How can a small protein hold on to a surface where greasy side chains lie among charged ones? Covering nonpolar atoms is favorable, but burying a charge without a partner is costly. This site on a bacterial chorismate mutase, formed by helices and a connecting loop, poses that problem to a 65-residue helical minibinder.

Target: MDSLQQFREQLNKIDTELISLLSERFKVIQSISLYKKDYDIPVMQPDRVQEVKSRCSQLGAALDLSEDFVTHLYDLIIREACRIEDRIINENKK

Starting binder: SAEEEFRRRVLKAYHRSVGSAYRKGLTESEALAVARAYVLKNYGAHPLAMRFLEEAERIWFELGV

The predicted pose of the binder on its target:
């Protein structure tokens, strides 16, 4: 009872930090997108996508996270990043 | 400046060539090789072309998703 409420409060704080870090990551993606737009750099970077997924899966494994879980998580994160990049790069295209 | 204008031309030429190669179905390594060859062929006589080509190549690997 008291410890269950403490765990619930701890998870709420962690979730706030997690969502905040994701928001910050996507702000960096917006800045990258503007740079890509300015220099005509394509959104599609398959080897960079694979490198990020591999690096984060290895980081997760070192922190006792399932490699499969981290791979799936970053599929979602990178898909959203690419959606943002596509929108920014193709928006107001000359 | 003339130098900065030329830098932008090389960077854009490289990355447009990468994009074009992707649209033709080439792999990343093939696209990068095609883009490098294109820049060298079209700009290689300029004394700063190699410097800006190498910058364009570094930018490709430093940008994230």
């Amino acid at each position: 009872m008291d410890s269950l409420q403490q765990f619930r409060e701890q998870l709420n704080k962690i979730d706030t930090e997690l969502i905040s870090l994701l928001s910050e990551r996507f702000k960096v993606i917006q800045s990258i997108s503007l740079y890509k737009k300015d220099y005509d750099i394509p959104v599609m970077q398959p080897d960079r996508v694979q490198e990020v997924k591999s690096r984060c899966s290895q980081l997760g494994a070192a922190l006792d996270l399932s490699e499969d879980f981290v791979t799936h998580l970053y599929d979602l994160i990178i898909r959203e990043a690419c959606r943002i990049e596509d929108r920014i790069i193709n928006e107001n295209k000359k | 400046s003339a130098e900065e204008e030329f830098r932008r031309r090389v960077l854009k030429a490289y990355h447009r060539s990468v994009g074009s190669a992707y649209r033709k179905g080439l792999t990343e390594s093939e696209a990068l090789a095609v883009a490098r060859a294109y820049v060298l062929k079209n700009y290689g006589a300029h004394p700063l072309a190699m410097r800006f080509l190498e910058e364009a190549e570094r930018i490709w690997f430093e940008l994230g998703v």

All structures and changes in binding here are computed, not measured. Each variant is built on and compared with the current lead, initially the starting binder. Changes always refer to binder residues.

## Variant 1

Does W60->A + G64->D weaken or strengthen the binder's association with the target?

Result: It is predicted to weaken it greatly. In the lead, W60 on helix 3 rests against target I41, P42 and Q45, with a backbone hydrogen bond to Q45. The variant cannot be placed reliably. Alanine gives up a broad ring, while aspartate at loop position 64 adds charge near target I32 and E85; either could be responsible.

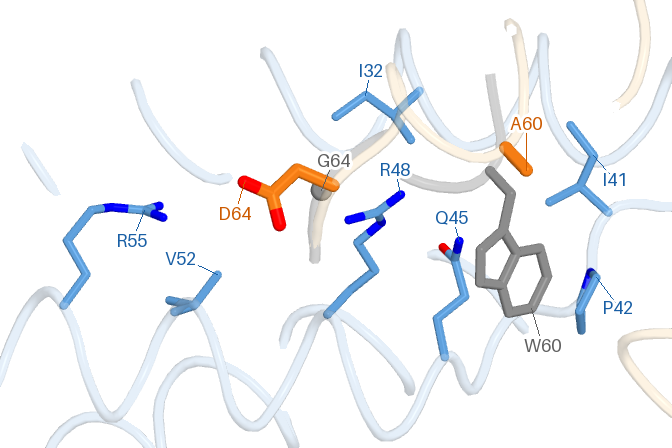
W60->A + G64->D near target I41, P42 and Q45, with old side chains gray, new ones orange and target residues blue. These views use one predicted model apiece and draw its polar contacts as dashes; only those that persist from model to model count as bonds in the text.

## Variant 2

Is binding preserved, improved or reduced following E28->Y?

Result: Sharply reduced, in the prediction. E28 on helix 2 hydrogen-bonds to the backbone of target D47, despite lying near that residue's negative charge. Tyrosine removes the repulsion, yet no dependable binding arrangement emerges. The hydrogen bond or the slimmer shape may matter more.

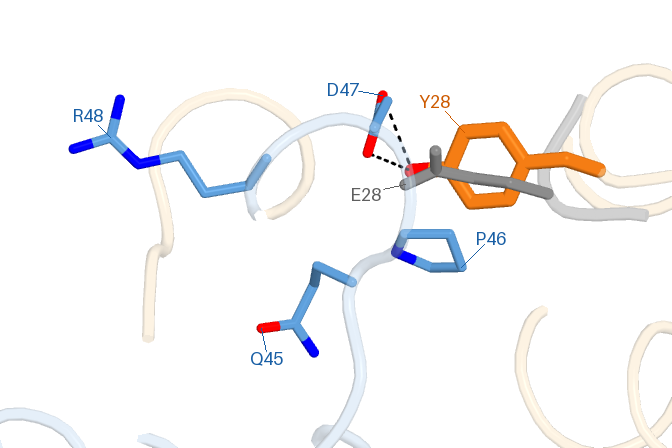
E28->Y beside target P46, D47 and R48.

## Variant 3

Would R7->K + W60->S hurt the binder's grip?

Result: Yes, predicted binding is much weaker. R7 on helix 1 hydrogen-bonds to target Y39; lysine keeps the charge but has less reach. Serine cannot cover target I41 and P42 as tryptophan does. The modelled complex becomes uncertain, and the two effects cannot be separated.

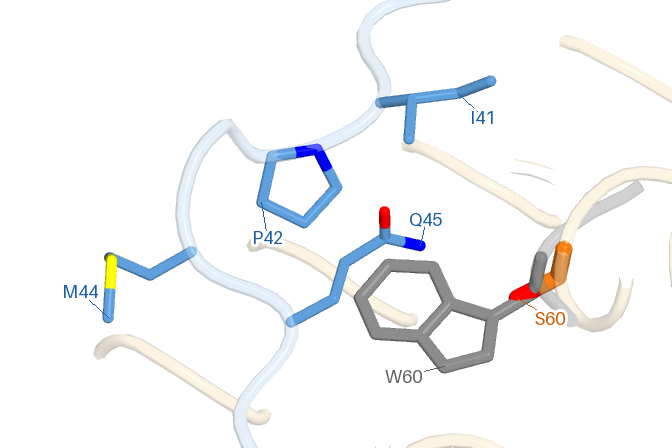
W60->S beside target I41, P42 and Q45.

## Variant 4

Is R8->H + W60->E an upgrade?

Result: No, a large predicted downgrade, with no trustworthy docking. R8 on helix 1 forms a salt bridge with target D38, which the shorter, mostly neutral histidine is unlikely to keep. Glutamate meanwhile brings charge to the nonpolar patch under W60.

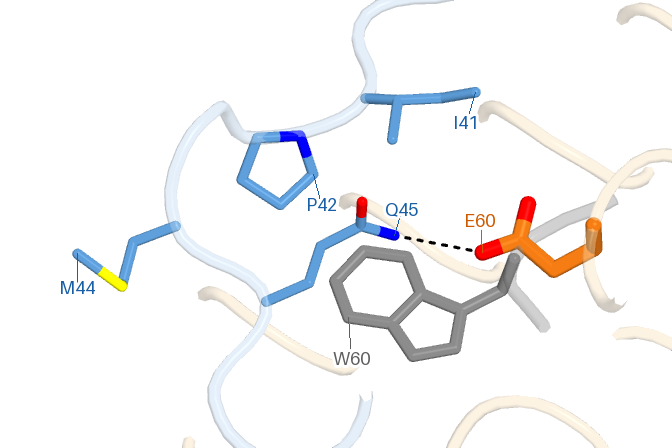
W60->E beside target I41, P42 and Q45.

## Variant 5

Does V18->I + Y22->F weaken or strengthen the association?

Result: It is predicted to strengthen it, and this becomes the current lead. Both helix 1 positions keep their partners: target P42 for residue 18, and P42 and P46 for residue 22. An added carbon and a removed hydroxyl plausibly suit these nonpolar proline rings, though neither change is tested alone.

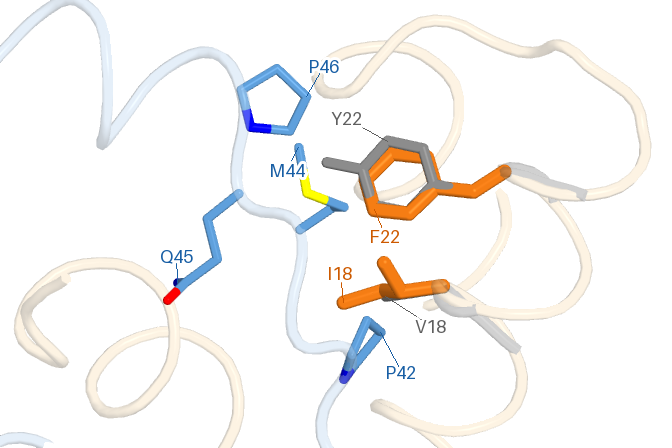
V18->I + Y22->F near target P42 and P46.

## Variant 6

Is binding preserved, improved or reduced following I18->D?

Result: Greatly reduced, by the calculation. I18 leans on target P42, whereas the aspartate variant finds no convincing placement. Proline offers a carboxylate no hydrogen-bond donor, which suggests why valine and isoleucine fit here and aspartate does not.

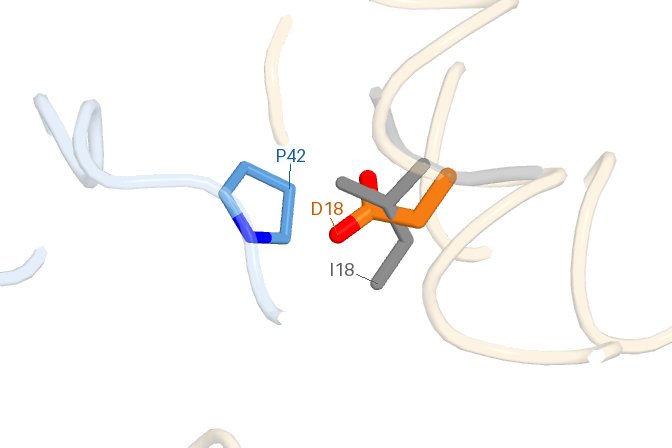
I18->D beside target P42.

## Variant 7

Would L63->F hurt the binder's grip?

Result: Yes, the predicted loss is large. L63 on helix 3 nestles against target Y35, K36 and I41. Phenylalanine trades K36 for I32 and gains a backbone hydrogen bond to Q45, while binder R8 stops resting on target Y39. The bulky ring may shift the binder, although the contacts alone do not explain so large a drop.

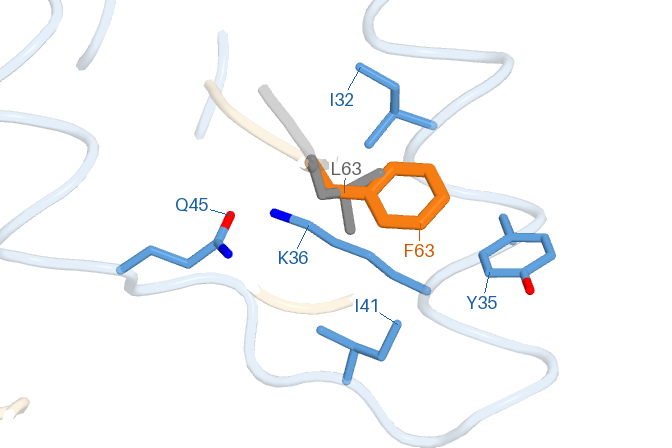
L63->F among target I32, Y35, K36, I41 and Q45.

## Variant 8

Is L63->T an upgrade?

Result: Yes, a predicted upgrade, and the current lead now carries it. Threonine keeps leucine's contacts with target Y35 and K36 and exchanges I41 for I32. Since phenylalanine also reaches I32, that contact alone is an unlikely explanation. A compact, partly polar side chain may simply fit better.

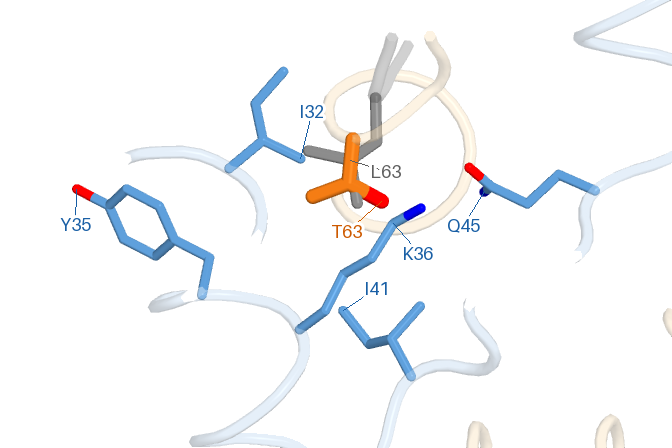
L63->T among target I32, Y35, K36 and I41.

## Variant 9

Does L11->M + I59->P weaken or strengthen the association?

Result: It weakens it severely in the model, leaving the binder's position unresolved. L11 on helix 1 lies against target Y39, while I59 only grazes target I41. Proline could disrupt helix 3, since it lacks a backbone NH, but the more flexible methionine may also contribute.

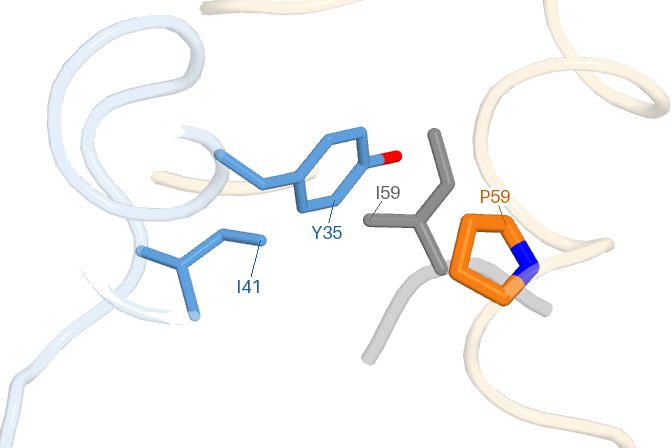
I59->P near target Y35 and I41.

## Variant 10

Is binding preserved, improved or reduced following F61->K?

Result: Reduced, according to the prediction. F61 on helix 3 lies against target R48, whereas lysine makes no lasting target contact. An aromatic face suits arginine, and another positive charge probably does not. A new backbone hydrogen bond from binder G64 to target K36 fails to compensate.

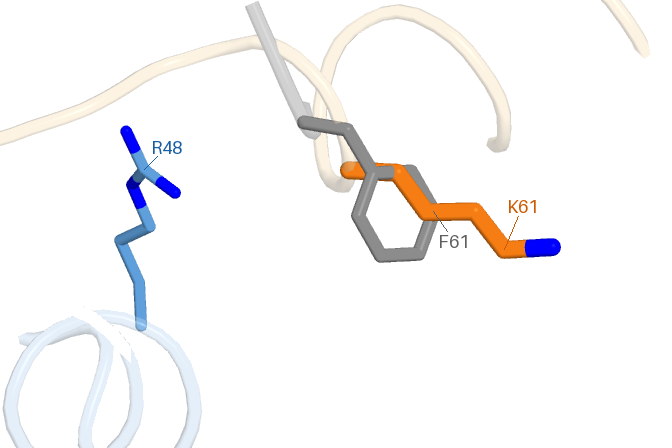
F61->K beside target R48.

## Variant 11

Would H15->F + F22->Y hurt the binder's grip?

Result: No, predicted binding holds about steady, and the lead is unchanged. On helix 1, F15 keeps histidine's contact with target I41 and adds Y39. Y22 keeps P42 but trades P46 for M44, hydrogen-bonding to its backbone. Binder T63 loses touch with target K36. Gains and losses may cancel, or each may be small.

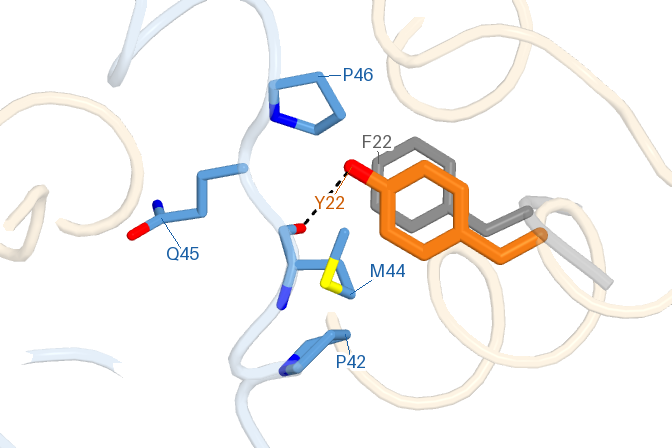
F22->Y near target P42, M44 and P46.

## Variant 12

Is R7->L + W60->H an upgrade?

Result: No, a steep predicted downgrade, without a credible bound structure. Leucine cannot make R7's hydrogen bond to target Y39. Histidine retains a ring at position 60, but a smaller, more polar one that would cover less of target I41 and P42. Either loss could matter.

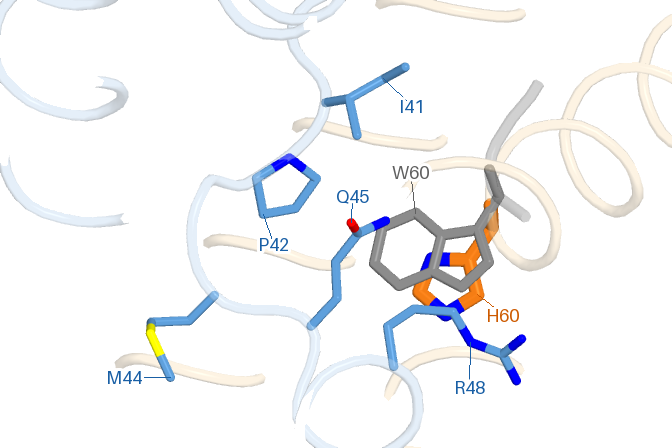
W60->H beside target I41, P42 and Q45.

## Variant 13

Does H15->L + V65->Y weaken or strengthen the association?

Result: It is expected to weaken it greatly. V65, the binder's last residue, tucks against target I29, V49 and I78, its backbone hydrogen-bonded to R25. Tyrosine may be too large there, and leucine removes the ring touching target I41. With no reliable placement, the cause stays open.

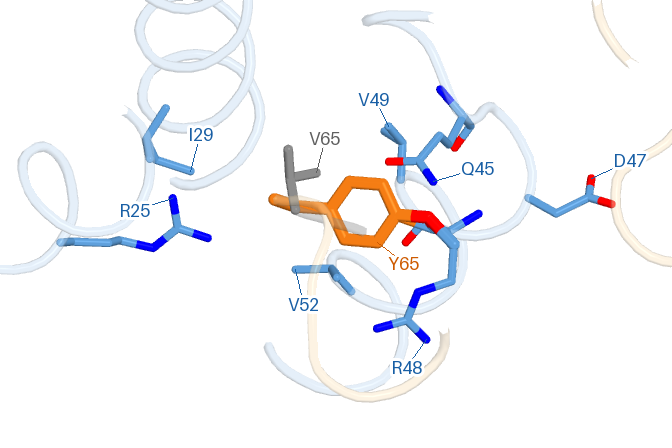
V65->Y near target R25, I29 and V49.

## Variant 14

Is binding preserved, improved or reduced following G19->F + S29->K?

Result: Heavily reduced in the prediction, with no clear way of docking. G19 on helix 1 just brushes target P42, as S29 on helix 2 does target D47. Light contact need not mean spare room: either larger side chain could crowd the interface, even a lysine near an acid.

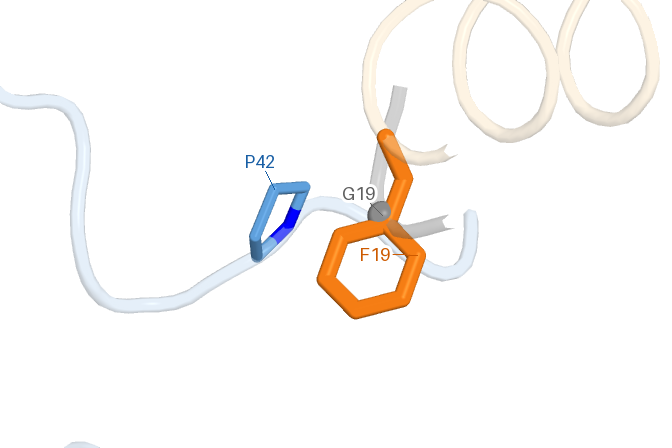
G19->F beside target P42.

## Variant 15

Would E28->R + V65->E hurt the binder's grip?

Result: Yes, predicted binding falls steeply and the complex is poorly defined. E28 lies along target Q45, P46 and D47. Arginine might attract D47, but could be repelled by target R48. Glutamate at 65 brings charge to valine's greasy niche. Both are plausible culprits.

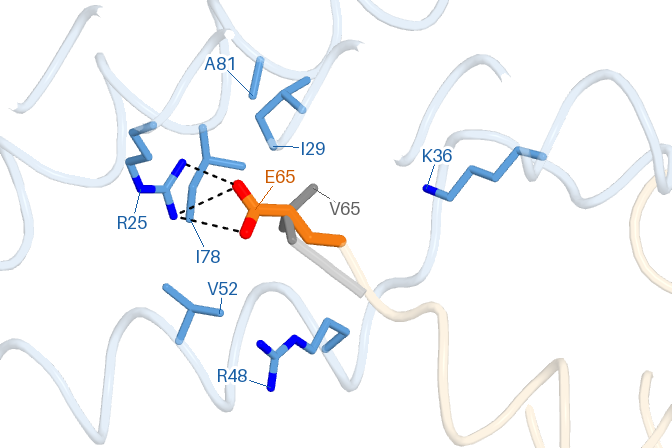
V65->E near target R25, I29 and I78.

## Variant 16

Is H15->F + E62->L an upgrade?

Result: Yes, a large predicted upgrade, making this the current lead. F15 again spans target Y39 and I41, where histidine reaches only I41. On helix 3, E62 has no persistent target contact, and L62 only skims I32. Binder T63 gains a hydrogen bond to target Q45, and V65 reaches target A81. Removing a charge may help helix 3 settle, but neither change is isolated.

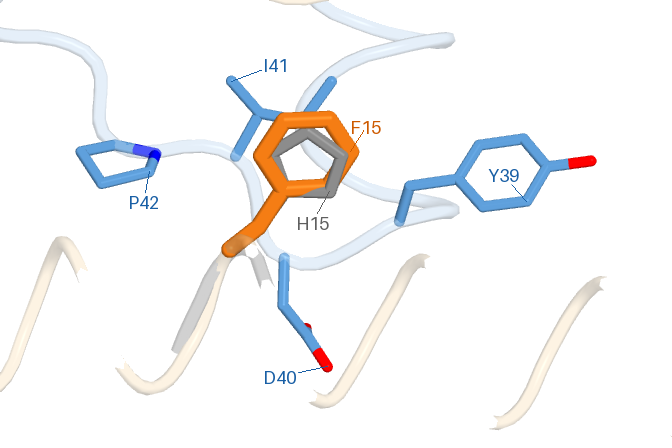
H15->F beside target Y39 and I41.

## What this target wants

The best design overall is variant 16, carrying H15->F + V18->I + Y22->F + E62->L + L63->T. It is predicted to bind far better than the start, with a confidently modelled interface.

Final binder: SAEEEFRRRVLKAYFRSIGSAFRKGLTESEALAVARAYVLKNYGAHPLAMRFLEEAERIWFLTGV

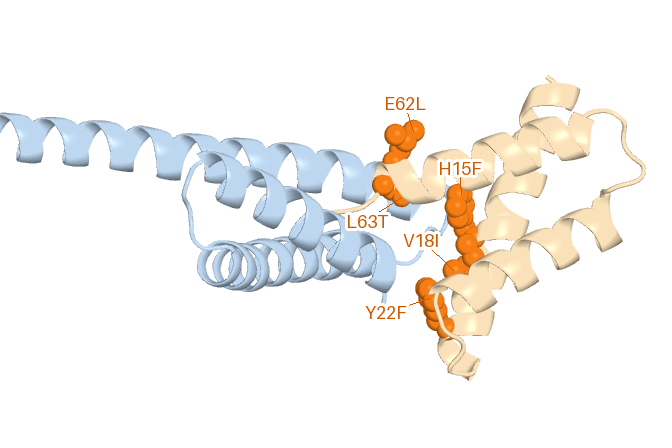
The final complex, with the target pale blue, the binder pale orange and side chains that differ from the start as orange spheres.

The predictions favor nonpolar cover for target Y39, I41 and P42, supplied by binder L11, F15, I18, F22 and W60. Every replacement of W60 fares badly, though always alongside another change. They also favor an aromatic residue at 61 against target R48, compact threonine at 63 beside target I32 and K36, and probably a small hydrophobic residue at 65 near target V49, I78 and A81.

Polar contacts complete the modelled interface. Binder R7 hydrogen-bonds to target Y39, R8 and R16 pair with target D38 and D40, and E28 both bonds to the D47 backbone and pairs with target R48.

The predictions argue against aspartate at 18, lysine at 61, and bulky rings at 28 or 63. Paired changes add more tentative cautions: proline in helix 3, enlarging 19 or 29, and bulk or charge at 65.